The starting design is an antibody Fv modelled against Immunity protein 51 of a polymorphic toxin system from Actinomycetes. It sits mainly on its heavy chain, with CDR-H1 and CDR-H2 over strands and loops of the target and the long CDR-H3 reaching across the neighbouring surface. Every structure here is computed, and every statement about binding is inferred from those structures rather than measured.

Target sequence: MSSSSPYLLVEEPTFVARFLLDPADSEESVANVDAFVDLPDASCWVLTIFTVDEVRRLLGVWRETGEVANGSYFYGVDAVIVPAPGIAVMTAAIRELVRSGDITSAGIRSEGSF

Starting design: VH: QVQLQESGPGLVKPSETLSLTCTVSGGSVNAFRTIWGWIRQPPGKGLEWIGSIFYAELTNYNPSLKSRVTISVDTSKNQFSLKMNSMTAADTAVYYCARGPGHGGSLLQLLRNQRFDYWGQGTLVTVSS VL: QSALTQPPSVSGAPGQRVAISCTGSSANIGAGNYVHWYQQLPRTAPKLLIYGNNKRPSGVPDRFSGSQSGTSASLVITGLQPEDEADYFCQSTDSSGYGPVFGTGTKVTVL

Numbering is sequential along each chain, not by an antibody scheme. Binder residues are marked VH or VL, and unmarked residues are the target's.

At the outset, VH Arg33 forms a salt bridge with Asp34 and a hydrogen bond with Asn32, while VH Tyr55 rests on Leu20 and also bonds to Asp34. VH Ser106, VH Leu107 and VH Leu108 hydrogen-bond to Asp78, and several VH side chains gather around the C-terminal Phe114. Each design is built from, and compared with, the best so far, called the incumbent.

VH Arg33Phe/Tyr55Val is a poorer predicted binder than the start. VH Phe33 makes no stable contact where arginine held Asn32 and Asp34, and VH Val55 keeps Leu20 but cannot bond to Asp34. Stripping polar partners from this carboxylate is the likely cost, though the two mutations cannot be separated.

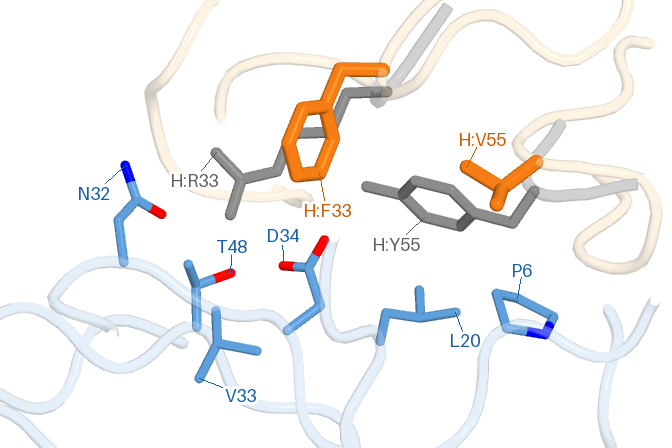
VH Arg33Phe/Tyr55Val near Leu20, Asn32 and Asp34, with old side chains in gray, new ones in orange and target residues in blue. Here and below, any dashes link polar atoms that lie close in one sampled model; the discussion ignores those that don't recur across predictions.

VH Leu107Ile/Leu110His/Arg115Leu with VL Gly97Arg is predicted to bind more tightly. In CDR-H3, VH Ile107 keeps the backbone bonds to Thr48 and Asp78 and the packing on Val46, but leans on Asp34 in place of Phe114. VH His110 and VH Leu115 have no lasting contact, and VL Arg97 only grazes Phe114. Elsewhere, VH Glu57 gains a salt bridge to Arg18. This comparison credits no single mutation, and all four pass into the new incumbent.

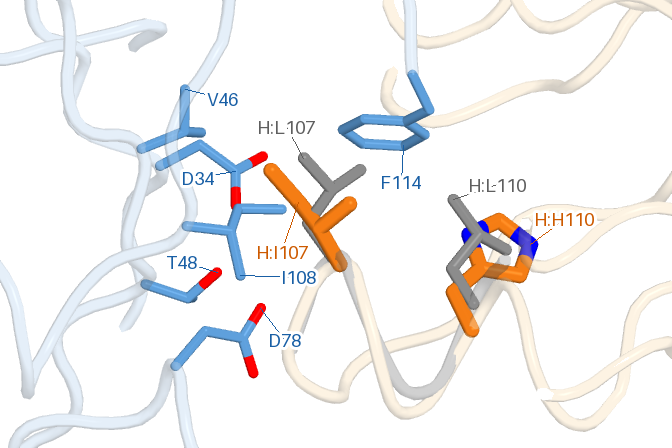
VH Leu107Ile/Leu110His, shown with Asp34, Val46, Thr48, Asp78 and Phe114.

VH Gly104Gln leaves predicted binding about unchanged. The backbone bond to Asn32 survives and the new side chain reaches Leu58 on a helix, but VH His103 leaves Trp62 and VH Gln109 leaves Tyr75. Gain and losses may cancel, and glycine stays.

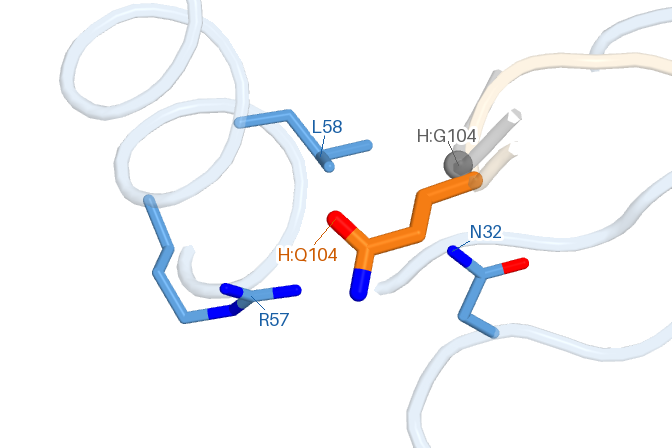
VH Gly104Gln beside Asn32, Arg57 and Leu58.

VH Leu108Ile gives a better predicted binder and becomes the incumbent. Both isomers bond to Asp78 through the backbone and pack against Asp78 and the target's Ile108, so the contacts do not explain the gain. A β-branched side chain may fit more snugly or steady the loop.

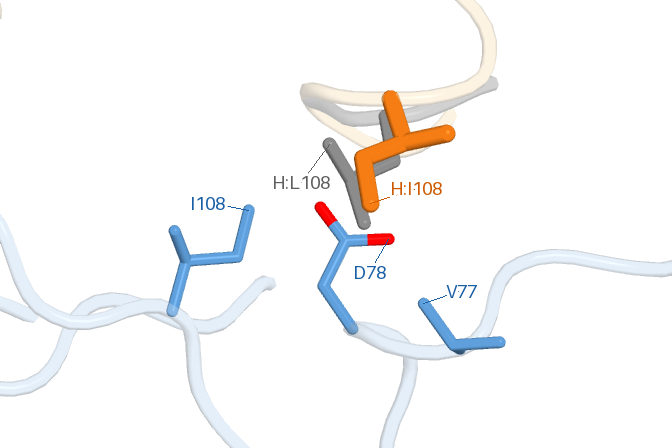
VH Leu108Ile with the target's Val77, Asp78 and Ile108.

With VH Gly104Ser and VL Tyr98Lys, the design is predicted to bind far more weakly. The serine keeps the backbone bond to Asn32 and adds a hydrogen bond to Trp62. The lysine, in CDR-L3, loses the tyrosine's light touch on Phe114, while VH Asn60 slips off Phe114 and VH Gln109 off Tyr75. Since VH position 104 tolerated glutamine, the lost aromatic ring is a reasonable suspect, but it is not tested alone.

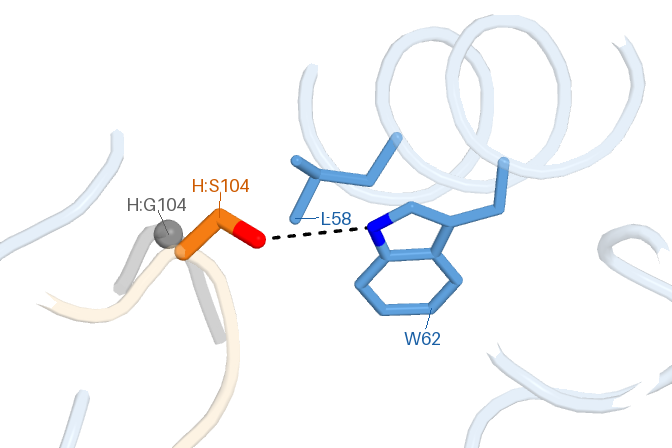
VH Gly104Ser next to Leu58 and Trp62.

VH Phe32Val/Arg33His/Gly104Ala/Leu111Asp is a much poorer predicted binder. The model cannot place it on the target with confidence, so its contacts are unknown. In the incumbent, these positions pack on Leu20 and Asp22, pair with Asp34, bond to Asn32 and cover Phe114. Shrinking a ring, shortening a basic side chain and putting a charge against Phe114 could each do harm.

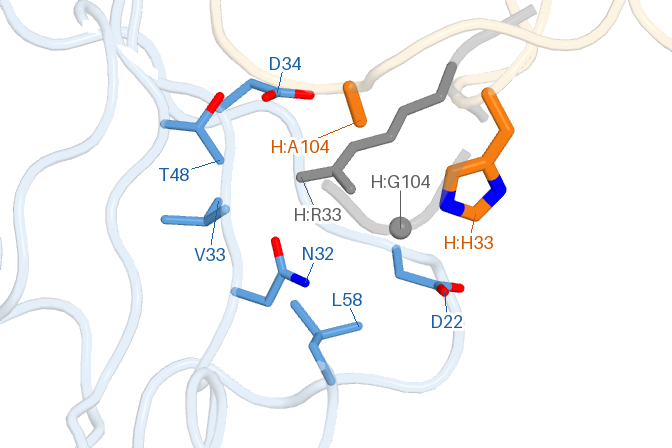
VH Arg33His/Gly104Ala, laid onto the incumbent's pose near Asp22, Asn32, Asp34 and Leu58.

The reversion VH Ile107Leu is predicted to bind much more weakly. Leucine still packs on Val46 and bonds to Asp78 through its backbone, even adding a bond to Thr48, while VH Glu57 loses Phe36. These small shifts hardly account for so large a drop. The mutation does isolate isoleucine as important in this background, perhaps because branching near the backbone suits the strand surface beneath it.

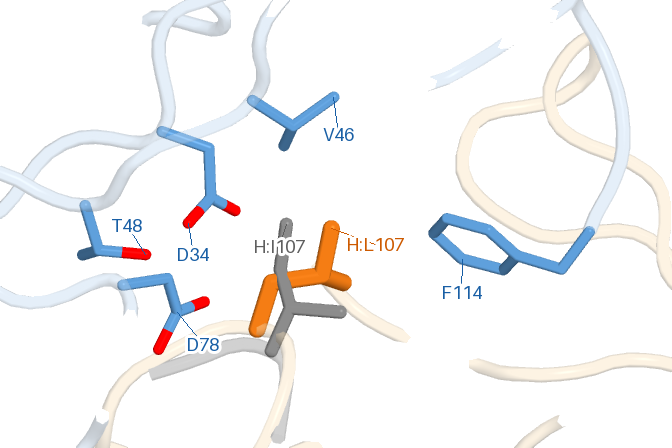
VH Ile107Leu among Asp34, Val46, Thr48, Asp78 and Phe114.

VH Phe32Tyr/Tyr55Phe with VL Ser96Thr/Tyr98Met also yields a far poorer predicted binder. VH Tyr32 packs on Leu20 and Asp22 as before, and VL Thr96 stays clear of the target. VH Phe55 keeps Leu20 but loses Asp34, and VL Met98 no longer brushes Phe114. VH Thr59 gains a bond to Ser113, but VH Asn60 and VH Gln109 again lose their partners. That pattern accompanies both replacements of VL Tyr98, hinting that its ring supports the interface indirectly.

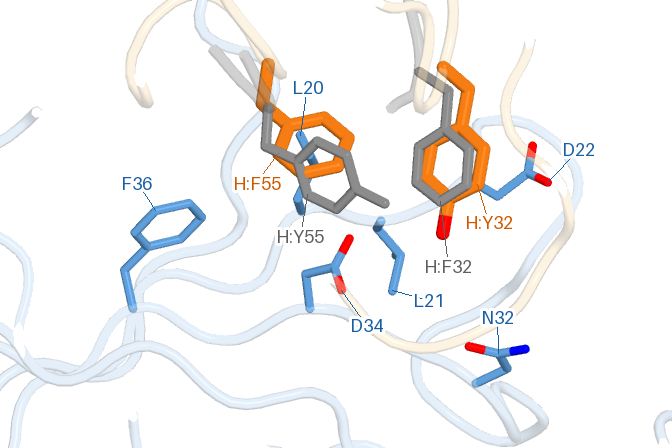
VH Phe32Tyr/Tyr55Phe, shown with Leu20, Asp22 and Asp34.

VH Thr59Asn is predicted to bind more weakly. This CDR-H2 position skims Gly112 and Phe114 with either side chain, and asparagine adds only a faint touch on Ser113. The contacts offer no clear reason for the decline.

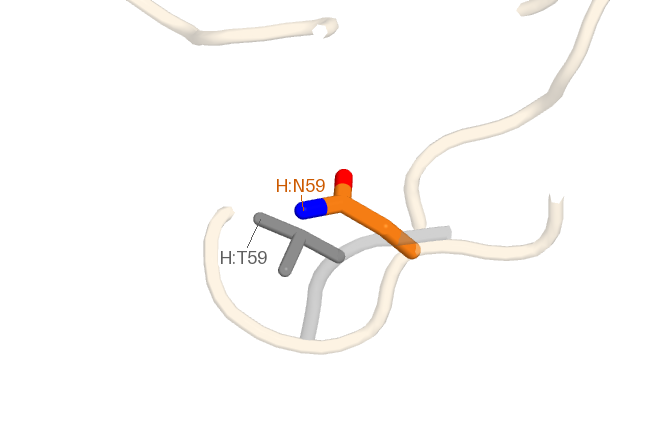
VH Thr59Asn, with no target residue close enough to be drawn.

VH Phe54Arg/Thr59Asn is a better predicted binder, and both mutations are carried forward. VH Arg54 trades the phenylalanine's packing on Phe114 for a salt bridge to Asp34, which VH Tyr55 no longer touches. VH Asn59 now packs on Ser113 and makes a backbone-to-backbone bond with Phe114. Elsewhere, VH Glu57, VH Ser106 and VH Ile108 pick up Tyr7, Thr48 and Val77, respectively. Because the asparagine alone was unfavourable, the gain points to the arginine, by itself or in combination. Asp34 appears to welcome a second positive partner.

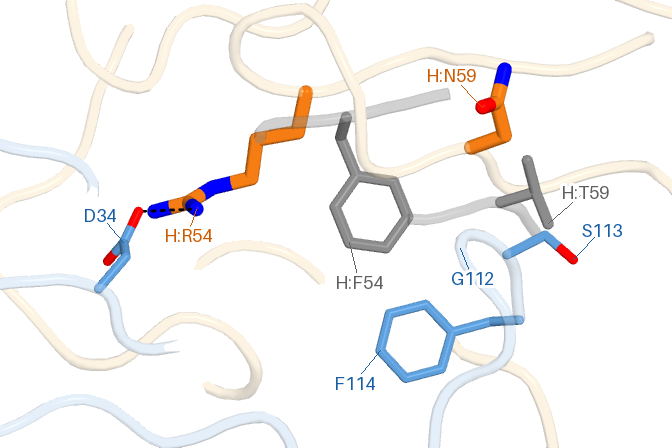
VH Phe54Arg/Thr59Asn with Asp34, Gly112, Ser113 and Phe114.

VH Tyr55Arg makes a poorer predicted binder. The arginine forms salt bridges to Asp22 and Asp34, bonds to the backbone of Leu20 and Leu21, and still packs on Leu20. However, the tyrosine's contact with Pro6 goes, VH Phe32 leaves Leu21 and VH Ile107 leaves Val46. A third arginine around Asp34 may crowd the site, and the new polar contacts apparently do not repay the lost packing.

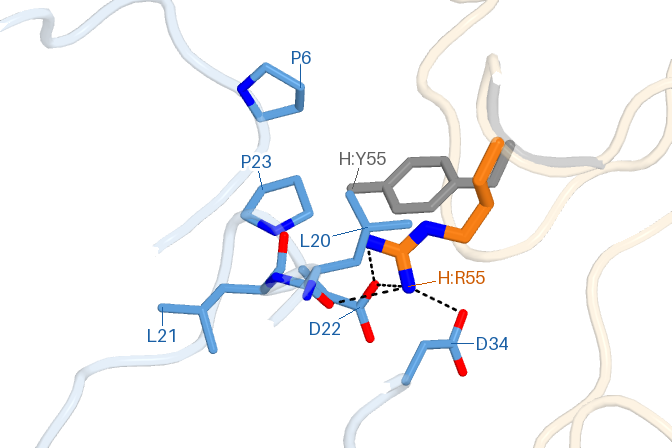
VH Tyr55Arg near Pro6, Leu20, Leu21, Asp22 and Asp34.

For VH Arg33Lys/Asn60Asp, predicted binding is far weaker. Lysine preserves the links to Asn32 and Asp34, but aspartate loses the asparagine's packing on Phe114. VH His103 gains Trp62 and Glu67, while contacts with Leu21, Thr48 and Val68 disappear. A negative charge may be unwelcome near the target's terminal carboxylate, or lysine may be an imperfect stand-in for arginine's flat guanidinium group.

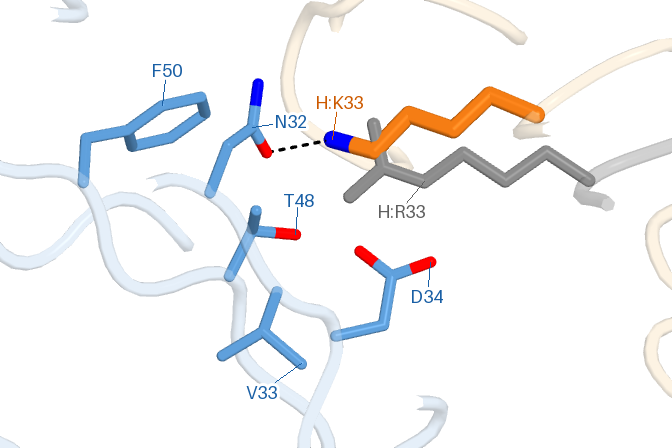
VH Arg33Lys beside Asn32, Asp34 and Thr48.

VH Gly105Arg/Arg112Tyr is predicted to bind much more weakly. VH Gly105 lies close to Thr48, Phe50 and Trp62, whereas its replacement packs on Trp62 alone. At VH position 112, a glancing contact with Tyr75 gives way to one with Phe114. The loop may need glycine's small size or flexibility, but the contacts do not settle which mutation is responsible.

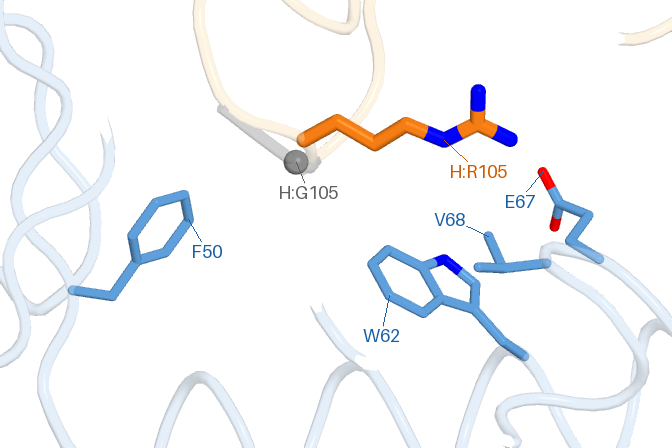
VH Gly105Arg with Phe50, Trp62, Glu67 and Val68.

VH Gly100Ser makes little difference to predicted binding. Neither residue holds onto the target, and the loss of packing on Tyr7 and Gly66 elsewhere has no evident cost. The incumbent stands.

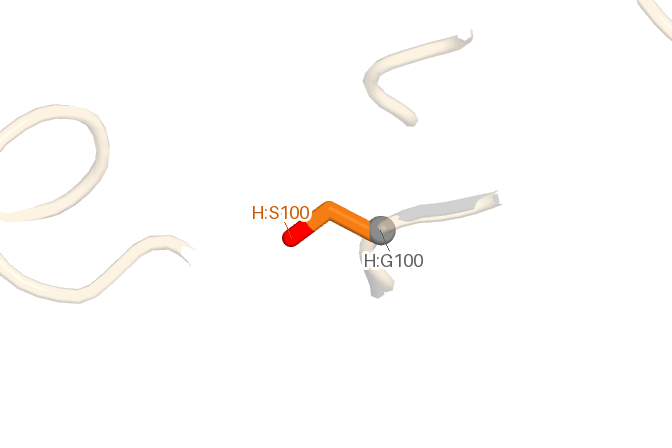
VH Gly100Ser, with no target residue near enough to be shown.

The best design overall carries VH Phe54Arg/Thr59Asn/Leu107Ile/Leu108Ile/Leu110His/Arg115Leu and VL Gly97Arg. It is a far better predicted binder than the start, with a confidently modelled interface.

Final design: VH: QVQLQESGPGLVKPSETLSLTCTVSGGSVNAFRTIWGWIRQPPGKGLEWIGSIRYAELNNYNPSLKSRVTISVDTSKNQFSLKMNSMTAADTAVYYCARGPGHGGSIIQHLRNQLFDYWGQGTLVTVSS VL: QSALTQPPSVSGAPGQRVAISCTGSSANIGAGNYVHWYQQLPRTAPKLLIYGNNKRPSGVPDRFSGSQSGTSASLVITGLQPEDEADYFCQSTDSSRYGPVFGTGTKVTVL

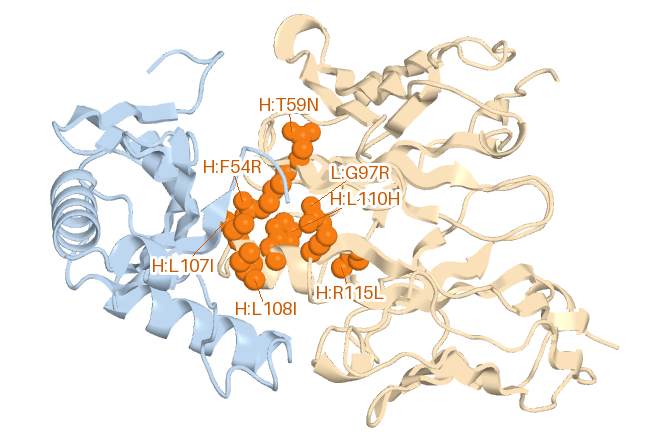
The whole final complex, with the target in pale blue, the binder in pale orange and side chains that differ from the start as orange spheres.

The predictions favour a binder that meets Asp34 with arginines at VH positions 33 and 54, flanked by VH Phe32 and VH Tyr55 on the surface around Leu20, and by VH Glu57 pairing with Arg18. In CDR-H3, they favour isoleucine at VH positions 107 and 108, packing on Val46, Val77 and the target's Ile108 while the backbone and VH Ser106 bond to Asp78. Phe114 is best served by uncharged packing from VH Leu58, VH Asn60 and VH Leu111, with hydrogen bonds to its backbone from VH Asn59 and VL Arg97.

The predictions argue against leucine at VH position 107, arginine at VH position 55, and VH Asn59 without VH Arg54. On the less certain evidence of combined mutations, they also discourage acidic residues beside Phe114, bulk at VH position 105, and replacing VH Arg33 or VL Tyr98. Extra polar contacts alone do not ensure tighter predicted binding, and side-chain shape can matter greatly even where the contacts look alike.